# A nanobody against an AlpA family regulator

How do you grip a surface that is both greasy and charged? That was the problem posed by this AlpA family phage regulatory protein from Methylococcaceae. Its site combined a phenylalanine-bearing N-terminal tail with helices in which leucines lay among lysines and glutamates.

Here is the target: MKQFFPSTIQFRKLPDVKESTGDSRTTHYRKIQDGLMTRPVSRGGGRVAWPGYEIDAINRARVSGFRDEAIKDLVTKLHELRSLETWA

And here is the starting nanobody: QVQLVESGGGPVEAGGSLRLSCAASGRTSKIFALAWFRQAPGKEREFLSVLNLVFLEISIADSVKGRFTMSRDPAKITVYLQMNGLKPEDTAVYYCAASHRRYLDGFDRPSQYDDWGQGTQVTVSS

Structure prediction before any mutation:
Amino acid sequence: MKQFFPSTIQFRKLPDVKESTGDSRTTHYRKIQDGLMTRPVSRGGGRVAWPGYEIDAINRARVSGFRDEAIKDLVTKLHELRSLETWA
Amino acid sequence: QVQLVESGGGPVEAGGSLRLSCAASGRTSKIFALAWFRQAPGKEREFLSVLNLVFLEISIADSVKGRFTMSRDPAKITVYLQMNGLKPEDTAVYYCAASHRRYLDGFDRPSQYDDWGQGTQVTVSS
């Protein structure tokens, strides 16, 4: 079955993402630029958010001792999971 | 191109323990899961355990739950299989396997895995 995918997707807006990561807005966007955080998803109307499971996966990896190079690899995988092929 | 190298096999007396390692190298960003299988002479490959590399979840086959555990090296793509209470029927070649698939339909099926190591022999004497 689909054991490796989240069963639901909930969006976190920037204030909730900052609370989840402990990072400032500036740090959050610098991490995106450096490949250490996933890019936001459009919610329409110029608004953006992040899938909550992506934030949680990155946090869990850091708790597990992943350093930046491993986090960059994880971010690449998280972006690949956004593909329609993943959900078909 | 992903290379998987198993190590840690060898002879062991019944009741003993071994810790197997699998080091992944190459295009490891394409790996979504790493698994352990084994194959005894004349038998089909048997699923033992799998680690999801995105969500860091582990599943272990019921047949070895309680005796075998899987773990990972947080610094690199390396996984371990700790085998305790070994029995002669655990004698087999132990394989590490990697899946590039984002979605697994039956993670216990060898057909879901795209890269395989050459295996490491475990021989449990009575």

Numbering runs sequentially along each chain, without an antibody scheme. All structures and binding effects were computed rather than measured. Every mutation was in the nanobody, and each mutant was compared with the best design so far, which I'll call the template.

## The tail and the C-terminal helix

We began in CDR3 with L104→E and G106→M. The leucine rested on target F4, while the glycine only grazed target M1. In this variant, predicted recognition of the target was poorer. No reliable pose emerged. A carboxylate may be a poor partner for a phenyl ring, but the methionine could also have been responsible.

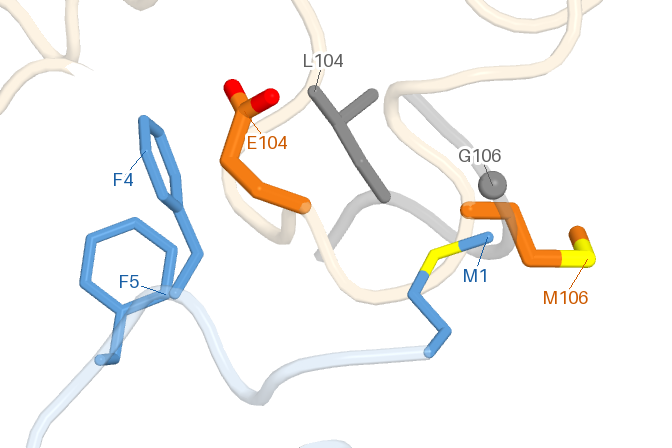
L104→E and G106→M near target M1, F4 and F5, with old side chains gray, new ones orange and target residues blue. Each close-up shows one of several predicted models, with close polar atoms joined by dashes; the text counts only contacts that most of the models share.

Next came I31→L in CDR1 and L53→D in CDR2. The isoleucine's backbone hydrogen-bonded to target K77, and the leucine brushed target L74 and K77. The change was predicted to help binding, and both mutations entered the template. L31 kept the backbone bond, while D53 formed a salt bridge with K77. Giving that lysine a counter-charge seems the likelier explanation, though neither mutation was tested alone.

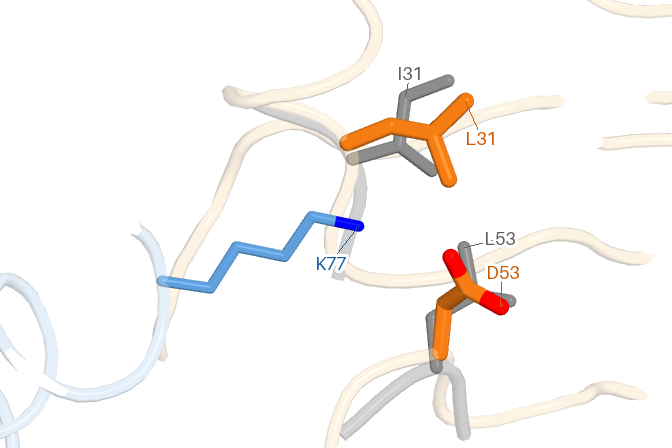
L53→D and I31→L beside target K77.

R102→H replaced a CDR3 arginine that lay against target E80 and L81, hydrogen-bonded to S83 and the E80 backbone, and paired with E85. Following this mutation, predicted binding was essentially unaltered, so the template stood. Histidine packed against target F5, E80, L81 and T86 and hydrogen-bonded to T86, perhaps making up for the lost salt bridge.

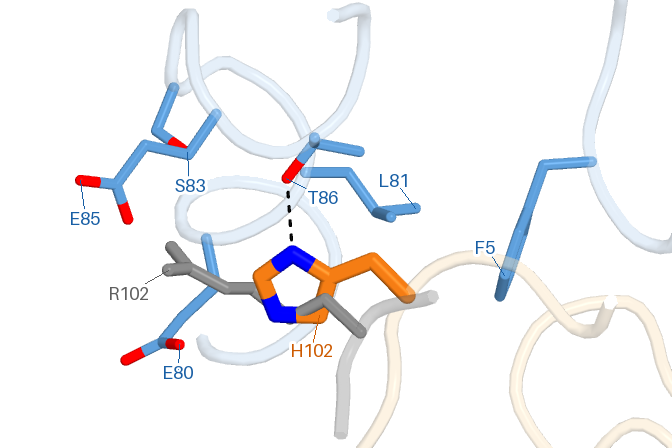
R102→H among target F5, E80, L81, S83, E85 and T86.

## CDR2 and its neighboring loops

N52→D and R102→K altered an asparagine resting on target F4, along with that same arginine. It seemed that this pair, placed in the template, was strongly unfavorable to predicted binding. The model could not settle on a pose. Aspartate may have brought an unwelcome charge up to F4, and lysine offers fewer hydrogen bonds than arginine, but we couldn't separate the effects.

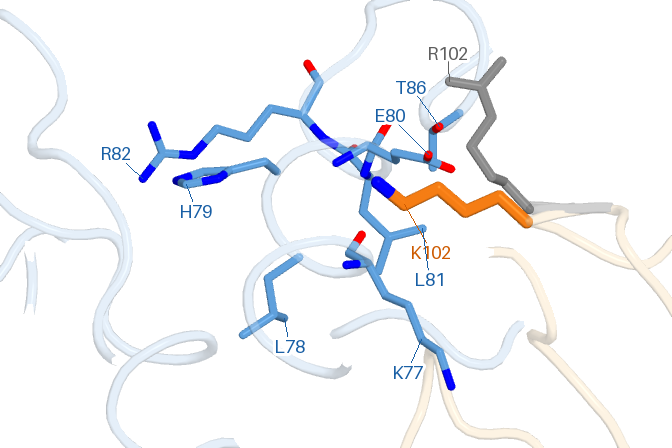
R102→K near target K77 through R82 and T86, with the variant laid onto the earlier design's pose.

N52→L then changed the asparagine against target F4 on its own. In this variant, modelled recognition was far poorer. Leucine touched target Q3 instead, and the nanobody's F32 and R102 each lost a contact with target E80. You might expect leucine to suit an aromatic neighbor, but this position apparently needed a small, neutral, polar side chain, a reading that also fits the aspartate mutant.

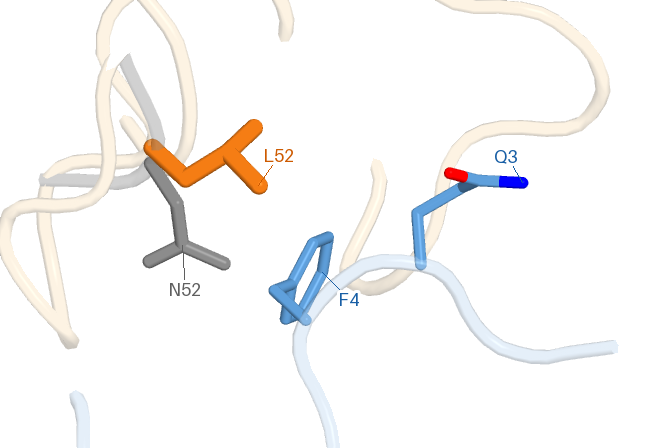
N52→L beside target Q3 and F4.

Over in CDR1, T28→V removed the hydroxyl from a threonine that only skimmed target D73 and K77. The change was neutral for predicted binding, and we kept the template. Valine remained just as distant, so the position probably contributed little in this background.

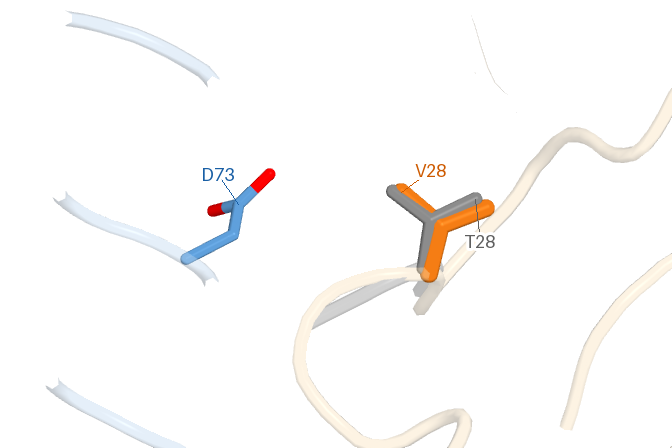
T28→V near target D73.

F55→G and Y103→F involved two aromatics. F55 nestled among target F4, F5, P6, Y53, A57 and L81, with its backbone bonded to R60, while Y103 leaned on target F5. Following these mutations, computed binding was sharply reduced, and no trustworthy pose remained. Glycine presumably emptied a hydrophobic pocket and loosened CDR2. Losing the tyrosine hydroxyl looks milder, although it wasn't examined separately.

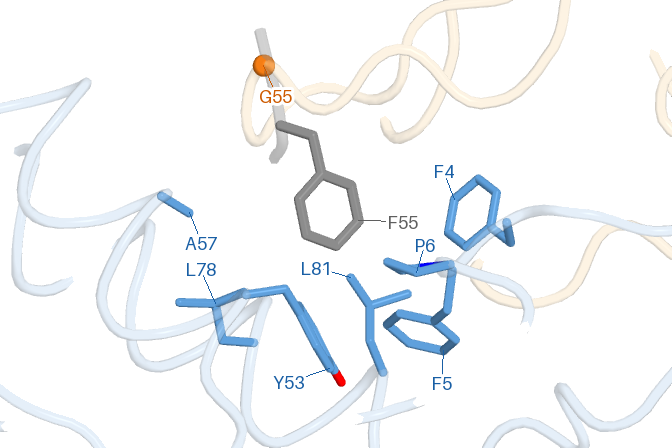
F55→G among target F4, F5, P6, Y53, A57, L78 and L81.

## CDR3 and the two ends of the target

With L104→I and F107→A, we changed a leucine touching target M1 and F4 and a phenylalanine touching target M1 and K2. It seemed that the pair was inconsequential for predicted binding, and it was not carried forward. I104 still met F4, and A107 still met M1. The ring at 107 was apparently dispensable.

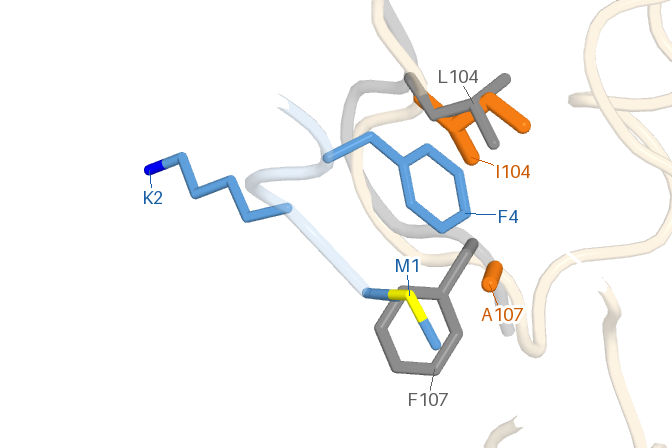
L104→I and F107→A along target M1, K2 and F4.

Y103→R and L104→F replaced the tyrosine on target F5 and the leucine on target M1 and F4. In this variant, predicted recognition was better, and it became the template. R103 hydrogen-bonded to the backbone of the target's last residue, A88, and F104 packed on F4. Elsewhere, the nanobody's N52 gained a hydrogen bond to the F4 backbone, and its F32 and A33 picked up contacts with the tail. Arginine's reach, aromatic packing or this wider adjustment could each have contributed.

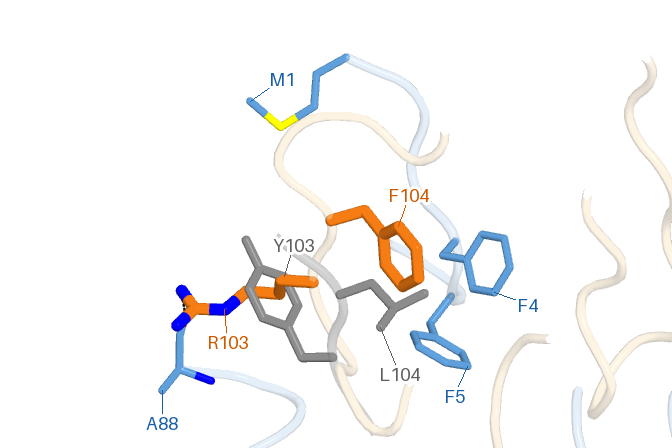
Y103→R and L104→F with target M1, F4, F5 and A88.

Then came R102→P. By now the arginine lay along target L81, E85 and T86, still salt-bridged to E85. The change was predicted to help binding, so proline joined the template. It packed against target E80, L81 and T86, while in CDR1, T28 gained a hydrogen bond to target D73 and F32 regained target E80. Proline restricts the backbone, and a compact residue that steadied CDR3 may have been worth more than an exposed ion pair.

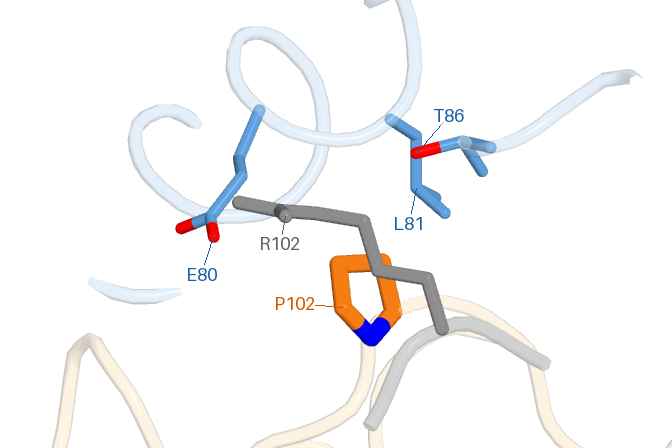
R102→P against target E80, L81 and T86, with the old binder laid onto the new pose.

D105→E lengthened an acidic side chain lying against target K2. Following this mutation, computed binding was about the same, and the aspartate stayed. Glutamate also rested on K2, suggesting that the extra methylene offered nothing new.

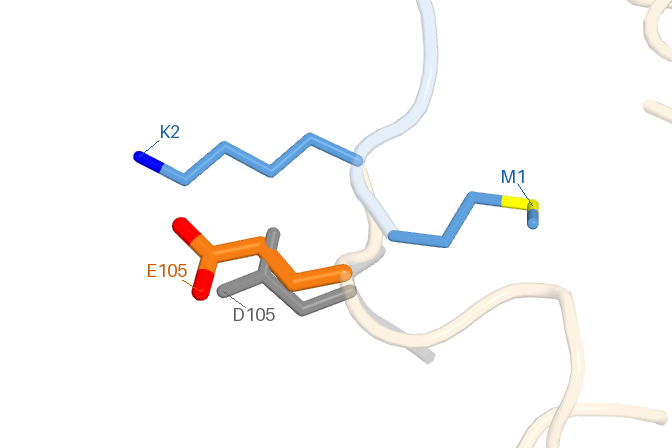
D105→E beside target M1 and K2.

L34→M and P102→H paired a CDR1 leucine that had no lasting target contact with the proline on target E80, L81 and T86. It seemed that this combination was unfavorable to predicted binding. M34 stayed out of the interface. H102 touched target F5, L81 and T86 and hydrogen-bonded to T86, but the bond from T28 to target D73 disappeared. The histidine's contacts may not have compensated for a looser loop.

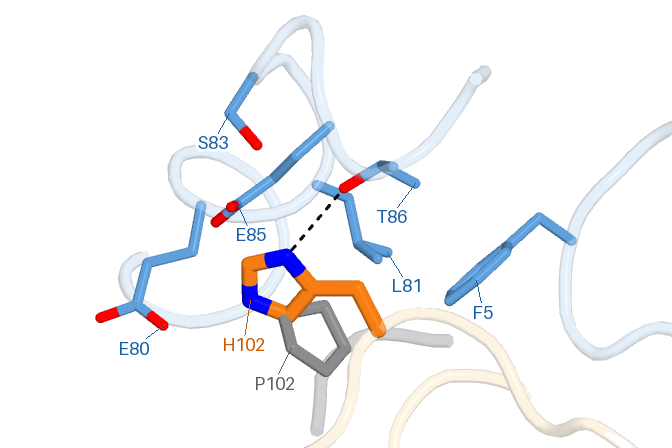
P102→H among target F5, E80, L81, S83, E85 and T86.

S29→T, at a CDR1 serine touching target T76, was also combined with P102→H. In this variant, modelled recognition was poorer. T29 kept the T76 contact, and H102 hydrogen-bonded to both target E80 and T86, while T28 again let go of target D73. Extra hydrogen bonds at 102 did not translate into a better prediction.

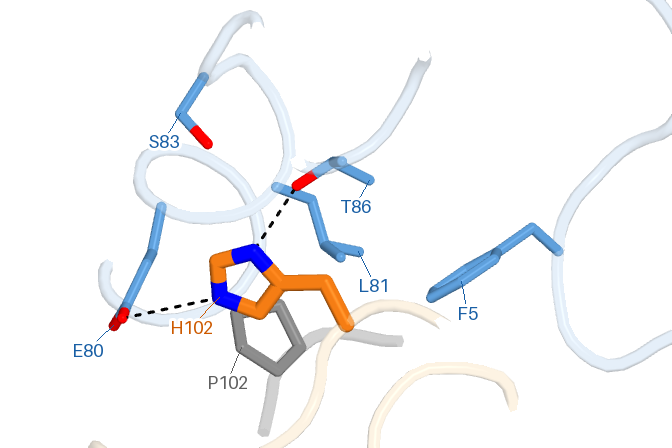
P102→H with target F5, E80, L81, S83 and T86.

P102→H was then joined by D105→E, changing both the proline on the helix and the aspartate on target K2. This change was predicted to hurt binding. H102 kept only target L81 and T86, and E105 had no steady contact. Because D105→E had been neutral alone, and all three mutants shared P102→H, losing the proline was the likely common cause.

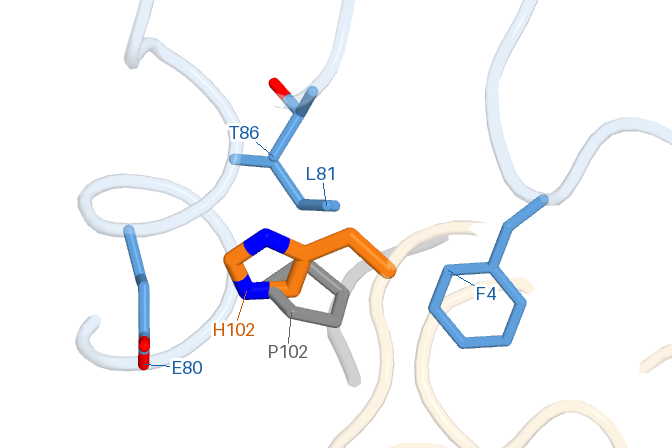
P102→H near target F4, E80, L81 and T86.

## The edges of the site

L31→A and L56→V shortened two leucines. L31 bonded to target K77 through its backbone, while L56 covered target R60, A61 and F66 and made a backbone hydrogen bond to R60. Following these mutations, predicted binding was greatly reduced. A31 kept its bond, but V56 lost R60 altogether, and CDR1 gave up contacts with target D73, T76 and E80. Valine may have been too short for its patch, or alanine may have unsettled CDR1, or both.

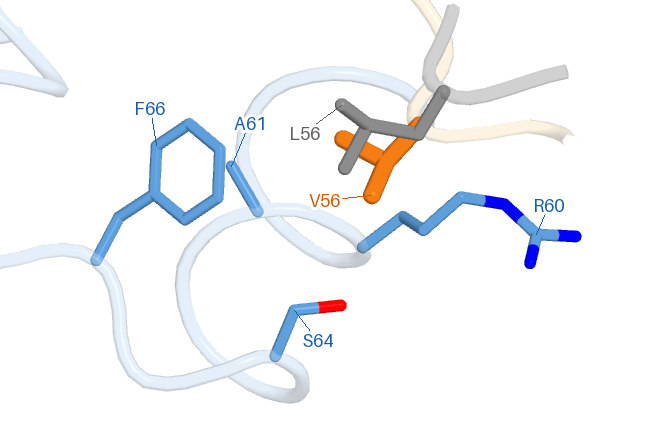
L56→V beside target R60, A61, S64 and F66.

F107→P replaced the ring lying along target M1, K2 and Q3. It seemed that this mutation was inconsequential for computed binding, and the template stood. Proline made no lasting contact, and the nanobody's D105 and D108 lost their hold on the tail as well. As with the earlier alanine, contacts at the tail's tip appeared to count for little.

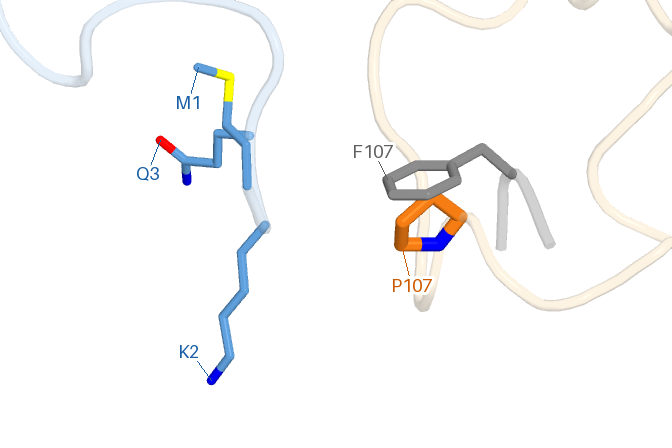
F107→P near target M1, K2 and Q3.

## What this site asks of a binder

The best design overall carried I31→L, L53→D, R102→P, Y103→R and L104→F. Its interface was modelled with confidence, and its predicted binding was far better than the starting nanobody's.

Here is its sequence: QVQLVESGGGPVEAGGSLRLSCAASGRTSKLFALAWFRQAPGKEREFLSVLNDVFLEISIADSVKGRFTMSRDPAKITVYLQMNGLKPEDTAVYYCAASHRPRFDGFDRPSQYDDWGQGTQVTVSS

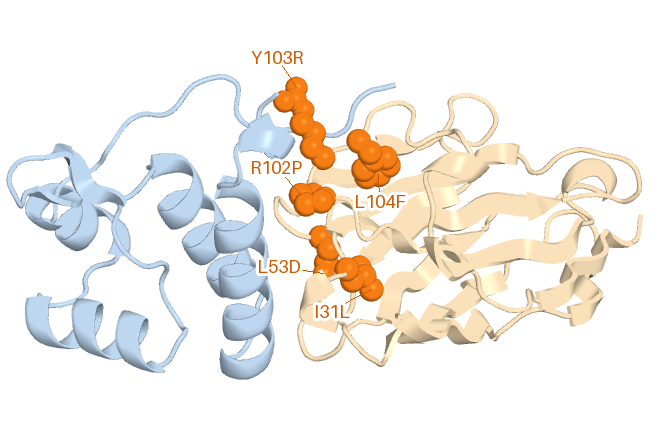
The final complex, with the target pale blue, the binder pale orange and side chains that differ from the start as orange spheres.

The predictions favor a hydrophobic core in CDR2. That means a large aromatic at 55 among target F4, P6, Y53, A57 and L81, valine at 54 against the helix leucines, and leucine at 56 over target R60, A61 and F66. Beside this core, they favor asparagine at 52, bonded to the target's F4 backbone, and aspartate at 53, paired with target K77. The latter came with leucine at 31.

In CDR3, they favor proline at 102 against target E80, L81 and T86, followed by arginine and phenylalanine, which arrived together and ended up against target F5 and T86, and Q3, respectively. Positions 105 and 107 look more forgiving.

The clearest things to avoid are leucine at 52 and histidine in place of proline at 102. With less certainty, because these mutations came in pairs, the predictions also argue against acids at 52 or 104 and smaller side chains at 31, 55 or 56.